# A helical minibinder against an actinomycete ATPase

The target is an ATPase from Actinomycetes, possibly a single domain of it.

Target sequence: MHDRLNRLAVDYQSTADEERIVALRSGASGALGERMIGDAVAVTRATRTHPDVRQGSSVRGAIDTVLVAGRLAELRGVEDPYGQGYPELFYDAMIVALSGRIHLDEAAETTAEAVLREIWEDRFVLEPHKAAPG

Starting binder, 74 residues: NEEEEEIIILAAALALIISNLRRRAAADEDEEEEEEEEEDEDTYRYWYNRFRRFKEEHGNGAAKRVIRIAMRIV

The predicted pose of the binder on its target:
Amino acid sequence: MHDRLNRLAVDYQSTADEERIVALRSGASGALGERMIGDAVAVTRATRTHPDVRQGSSVRGAIDTVLVAGRLAELRGVEDPYGQGYPELFYDAMIVALSGRIHLDEAAETTAEAVLREIWEDRFVLEPHKAAPG
Amino acid sequence: NEEEEEIIILAAALALIISNLRRRAAADEDEEEEEEEEEDEDTYRYWYNRFRRFKEEHGNGAAKRVIRIAMRIV
Repeated sequence: MHDRLNRLAVDYQSTADEERIVALRSGASGALGERMIGDAVAVTRATRTHPDVRQGSSVRGAIDTVLVAGRLAELRGVEDPYGQGYPELFYDAMIVALSGRIHLDEAAETTAEAVLREIWEDRFVLEPHKAAPG
Repeated sequence: NEEEEEIIILAAALALIISNLRRRAAADEDEEEEEEEEEDEDTYRYWYNRFRRFKEEHGNGAAKRVIRIAMRIV
């Protein structure tokens, strides 16, 4: 009961409130930072509703995703949030930050990494009209 | 290549772990800390095991490169 109540209180913040927290805690800014914040909040919230996930990620997972994504962007020289290198960079950040923060249902026949791949594909592949160059 | 991609992934994970340990050392709240400690412990064990396998497979030189990159980006 205690753990459930704590998780419920954390998980009920609005998307906008979580984005504000992530922006404040990560320090990310600019067009790239704003995209990373929105993407990180969206994917961590998706872990909370995924049918194979017993315990999804809190807002702390979103903060860590943005921090890792920012460091990867610097390392790889990615400055354009809509460039071809961003989706793969963000996938790697999700794996680093979230693999240890989500816990699967005991009956699940999948892995944490496979769940994260599904969530990433839903957001970055299944909406190609925004990302497609032609 | 796969080795270079894994070096970057491991370096990012190590940098994140170090950053989180620094933040925990500054924190005072015991109740939230207890739940955070359990979550962090699972994550640390996962990445330690993945790093150890990488070192066994690719050698000490590759492992040292992971550490150097992590320290550059932490």

Binder helix 1 lays I8, I9 and L16 across a largely hydrophobic target surface that includes V68, L75 and V96, while its N20 hydrogen-bonds to target D64. Helix 2 brings E36, E39 and D40 to target R60 and R101, and rests Y46 and W47 on target S99 and V96. Helix 3 meets target L75 and R71 through I69 and I73.

Every structure and effect on binding here is a computed estimate, plausible but never measured. Each design changes the binder and is compared with the reference, the best design so far.

## The surface around target L75 and V96

I73V, near the end of helix 3, gives a poorer predicted binder. Valine keeps isoleucine's backbone hydrogen bond and packing with target R71, and also touches target L75. These contacts do not explain the decline.

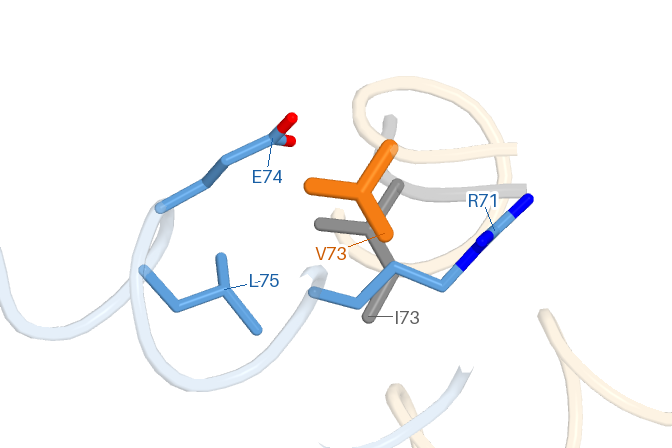
I73V beside target R71, E74 and L75, with the old side chain gray, the new one orange and target residues blue. Only one of the repeated predictions is pictured each time, with dashes for its possible hydrogen bonds; the discussion ignores those that don't recur across predictions.

The calculation disfavors A13V, in helix 1. Alanine only grazes target V96, whereas valine packs against it, but binder N20 loses its hydrogen bond to target D64. The added bulk may nudge the helix out of position.

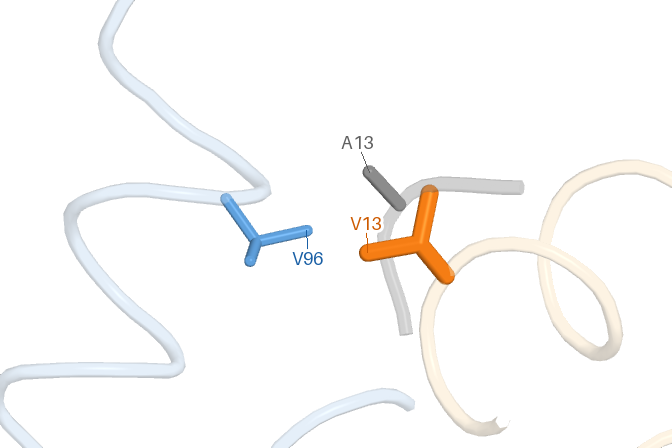
A13V beside target V96.

I73L is a better predicted binder and becomes the reference. The backbone hydrogen bond to target R71 stays, while packing moves from R71 to target L75. Binder D42, Y46 and R72 also gain contacts, with target H103, G100 and R71. Since valine touches L75 too, the advantage probably lies in how leucine's shape lets the whole binder settle.

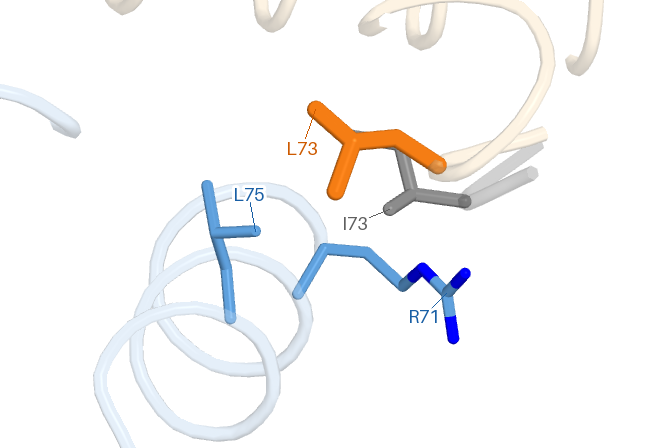
I73L beside target R71 and L75.

A13M+Y46S is strongly disfavored. Methionine reaches target V96, but serine in helix 2 cannot cover target S99 and G100 as the tyrosine ring does. Binder W47 also loses its packing on target I95 and its hydrogen bond to the V96 backbone. Either change could be responsible.

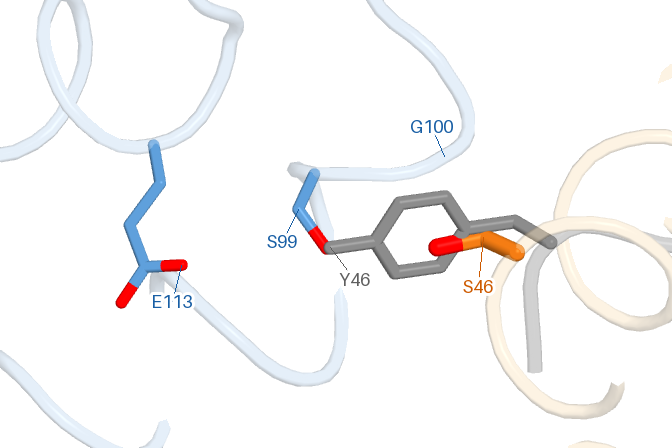
Y46S beside target S99, G100 and E113.

## Near target R101 and R71

With E39R, in helix 2, predicted binding is about unchanged, and the reference stays. Glutamate here only brushes target S58, R60 and R101. Arginine packs against target Q55 and R101 and hydrogen-bonds to the G56 and R101 backbones, while binder E36 gains a salt bridge to R101. These gains may offset placing a positive charge among arginines.

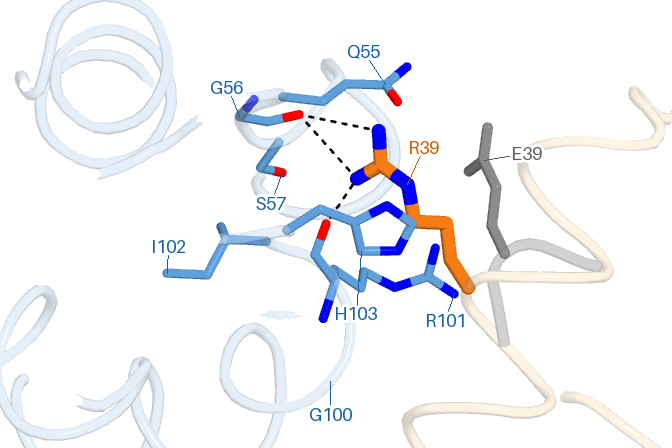
E39R near target Q55, G56 and R101, with the old binder laid onto the new pose.

L73K makes a far poorer predicted binder. The position loses both its packing on target L75 and its backbone hydrogen bond to target R71, and now holds a positive charge near that arginine. Repulsion and lost hydrophobic contact probably combine, and binder I9 and A12 also come away from target V96.

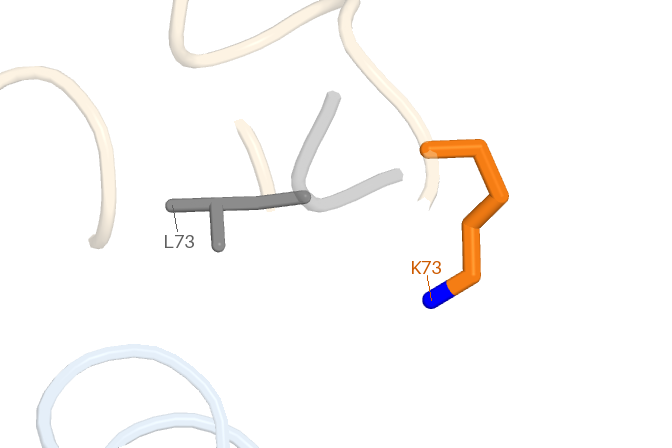
L73K, with the old binder laid onto the new pose and no target residue close enough to draw.

## Along helix 1

L16I is disfavored by the calculation. Isoleucine keeps leucine's packing on target D64 and V68 and adds L67, though binder R72 loses its backbone hydrogen bond to target R71. Branching next to the backbone may suit this helical site less well.

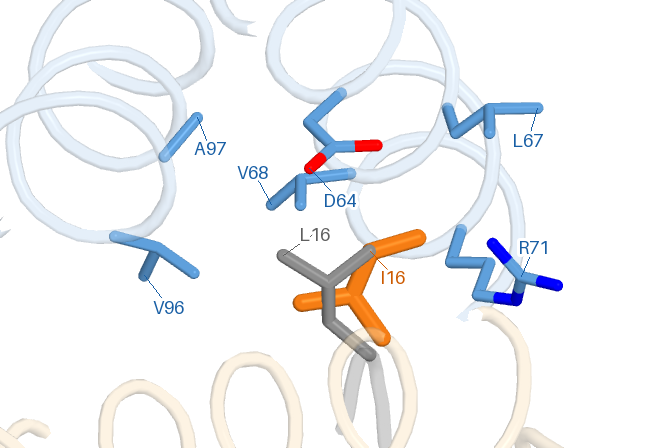
L16I among target D64, L67, V68 and neighboring residues.

A poorer predicted binder results from A12G. Alanine's methyl group rests on target V96, which glycine scarcely reaches, and binder I8 loses contact with target L75. Glycine likely leaves a gap and makes the helix more flexible.

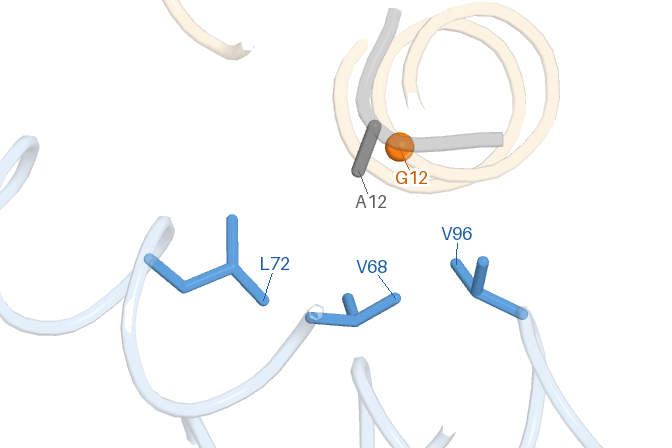
A12G beside target V68, L72 and V96.

The calculation is indifferent to I9V, which is not kept. Isoleucine packs against target D92 and V96, and the shorter valine only skims them. That packing may matter little, or new contacts from binder E39 and T43 may compensate.

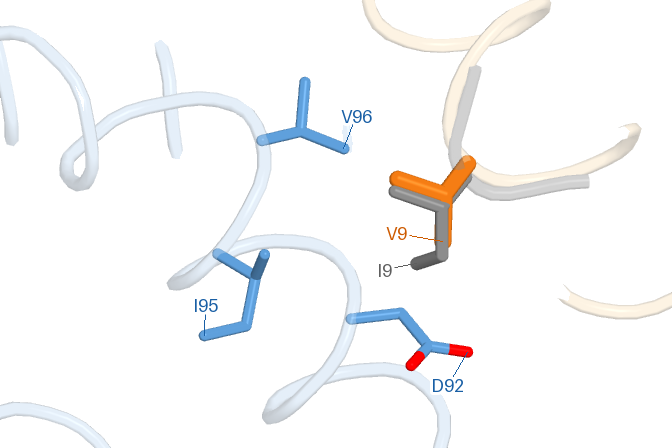
I9V beside target D92, I95 and V96.

## Helices 1 and 2, from target D64 to H103

T43N, in helix 2, is favored and joins I73L in the reference. Threonine has little contact with target G100 and R101. With asparagine, the binder's backbone hydrogen-bonds to that of G100, and the residue packs against R101. Because the new bond links backbones, asparagine probably helps by letting this stretch sit closer.

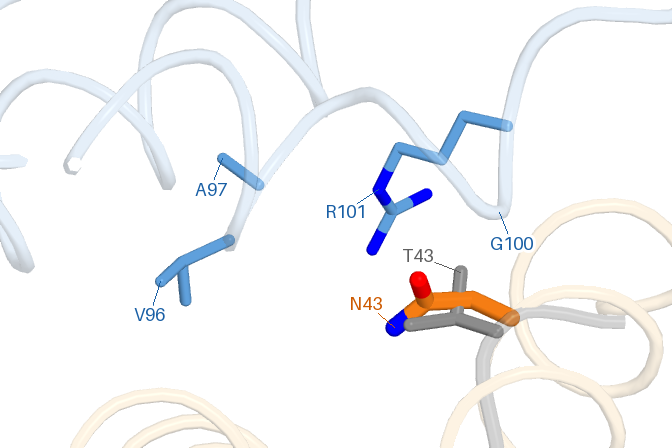
T43N beside target V96, A97, G100 and R101.

L16F+E39L is a much poorer predicted binder. Phenylalanine touches the same target residues as leucine, D64, L67 and V68, with more bulk. In the current reference, binder E39 hydrogen-bonds to target S57 and S58 and forms a salt bridge with R101, all of which leucine gives up. The polar loss is a plausible cause, but crowding at position 16 could also contribute.

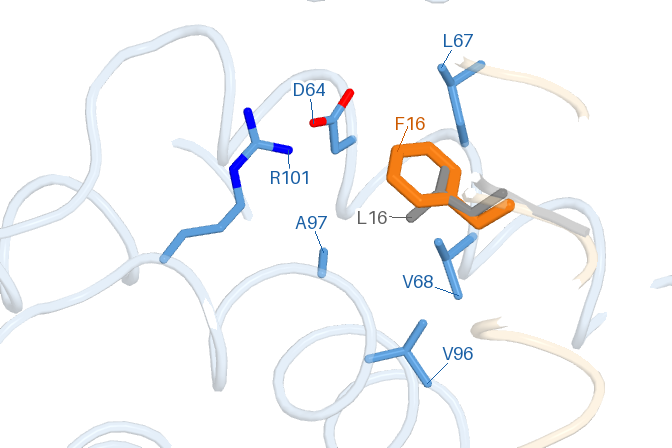
L16F among target D64, L67, V68 and neighboring residues.

On its own, A13M is strongly disfavored. Methionine again packs against target V96, which alanine hardly touches, and binder W47 again loses target I95. Together with A13V, this suggests there is little room at position 13. It also means the earlier pair cannot establish what Y46S costs.

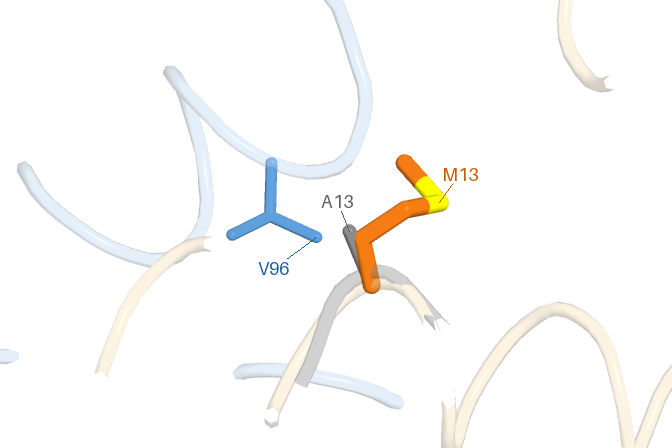
A13M beside target V96.

The calculation strongly disfavors D42L+W47Y, both in helix 2. Leucine cannot make aspartate's hydrogen bond to target H103 and largely loses touch with it. Tyrosine hydrogen-bonds to the backbones of target I95 and V96 and still packs on V96, but lacks tryptophan's packing on I95. The two effects cannot be separated.

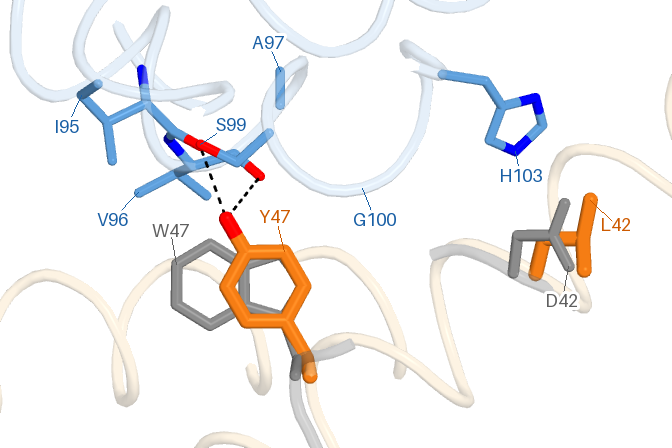
W47Y and D42L beside target I95, V96, G100, H103 and their neighbors.

E37V leaves predicted binding essentially level and is not kept. Neither side chain makes a lasting contact with the target, which probably explains why this helix 2 position can lose its charge.

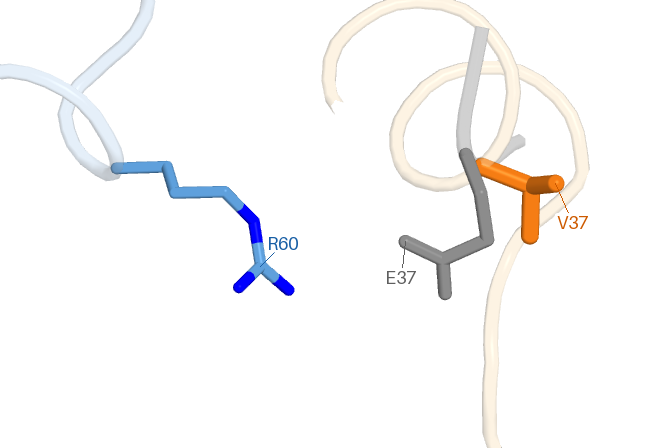
E37V with target R60.

L16K yields a poorer predicted binder. Lysine retains the packing on target D64, L67 and V68 and adds a salt bridge to D64. That bridge may not repay the cost of drawing a charged group out of water into a mostly hydrophobic site.

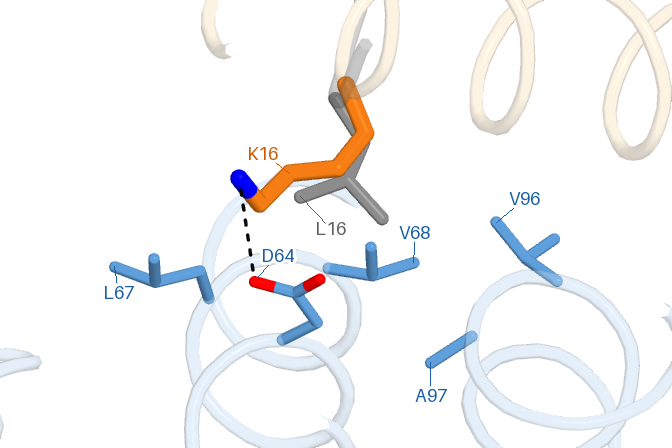
L16K among target D64, L67, V68 and neighboring residues.

## The hydrophobic patch and its polar rim

A12L+D42S is favored by the calculation, and both changes enter the reference. Leucine extends alanine's contact with target V96 to target L72. Serine keeps a hydrogen bond to target H103 and adds one to the G100 backbone, while binder L73 regains packing on target L75. Fuller hydrophobic packing and a closer polar fit are both plausible, and neither change can be credited alone.

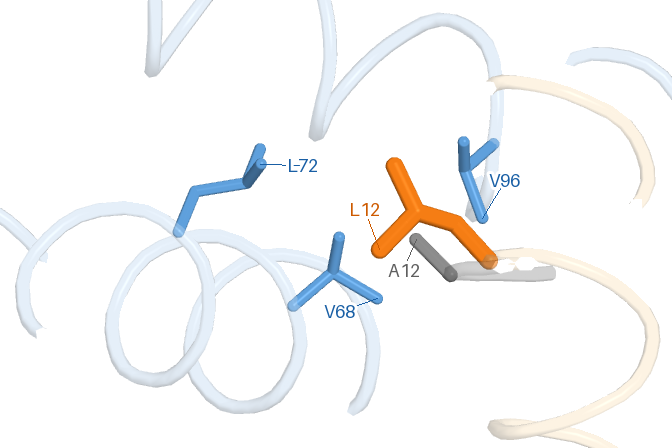
A12L beside target V68, L72 and V96.

I9L is neither favored nor disfavored, so isoleucine stays. Leucine keeps the contact with target V96 and adds D92. As with I9V, the position appears tolerant of different aliphatic shapes.

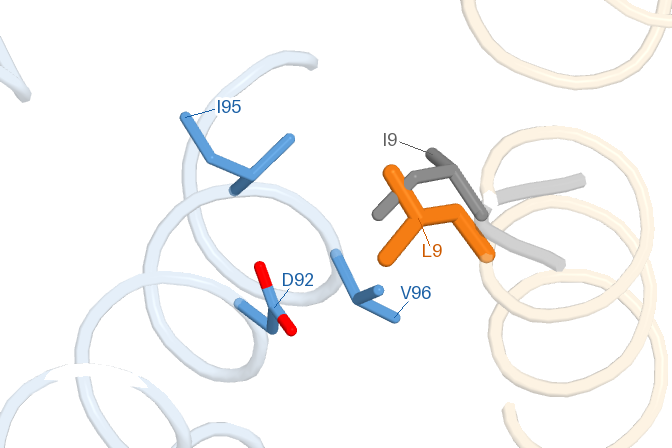
I9L beside target D92, I95 and V96.

R50S, in helix 2, is a poorer predicted binder. Arginine forms a salt bridge with target E113, whereas the short, neutral serine makes no sustained contact. With no other contact changing, the lost charge pair is the likely cause.

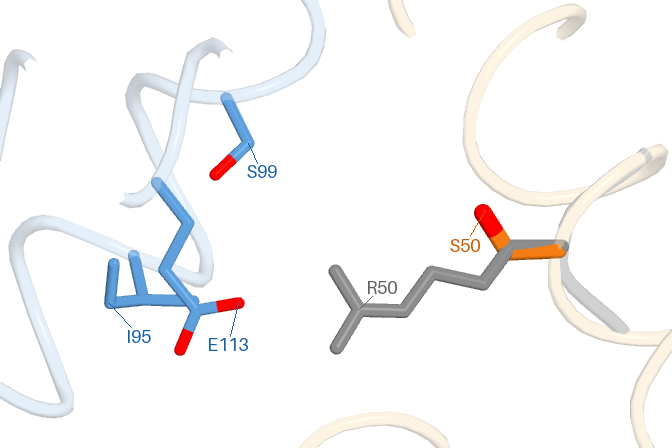
R50S beside target I95, S99 and E113.

## The whole interface

The best design carries A12L+D42S+T43N+I73L. It is a far better predicted binder than the start, and its interface is modelled with confidence.

Final sequence: NEEEEEIIILALALALIISNLRRRAAADEDEEEEEEEEEDESNYRYWYNRFRRFKEEHGNGAAKRVIRIAMRLV

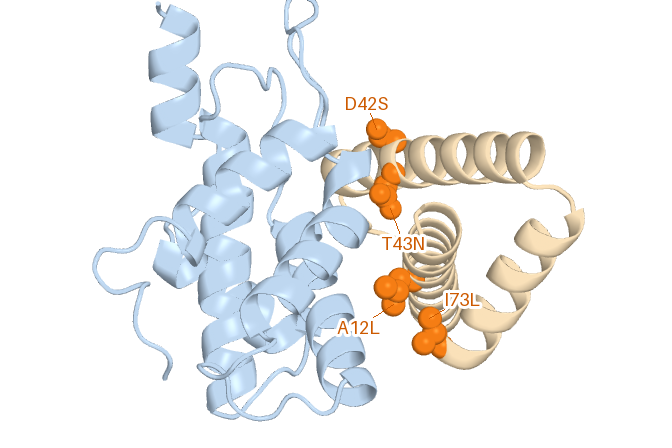
The final complex, with the target pale blue, the binder pale orange and side chains that differ from the start as orange spheres.

## What this target wants

The predictions favor aliphatic side chains against target V68, L72, L75 and V96. Leucine is the preferred residue among those tried at binder positions 16 and 73, and the best design also has it at 12, introduced together with S42. Position 13 does best as alanine, while 9 accepts isoleucine, valine or leucine. The aromatic Y46 and W47 cover target S99, G100 and V96, though neither is tested alone.

Along the polar rim, the predictions favor hydrogen bonds and complementary charge: binder N43 at target G100 and R101, a small polar residue at 42 facing target H103, and binder R50 paired with target E113. In the model, binder N20, E39 and D40 complete the network around target S57, S58, R60, D64 and R101, although arginine at 39 is tolerated in an earlier reference.

The calculation argues against extra bulk at 13, glycine at 12, lysine or β-branched residues at 16 and 73, and loss of the salt bridge from 50. Both paired changes that put leucine on the polar rim, at 39 or 42, are also disfavored. An added contact alone is a poor guide, since several designs gain one and are still poorer predicted binders.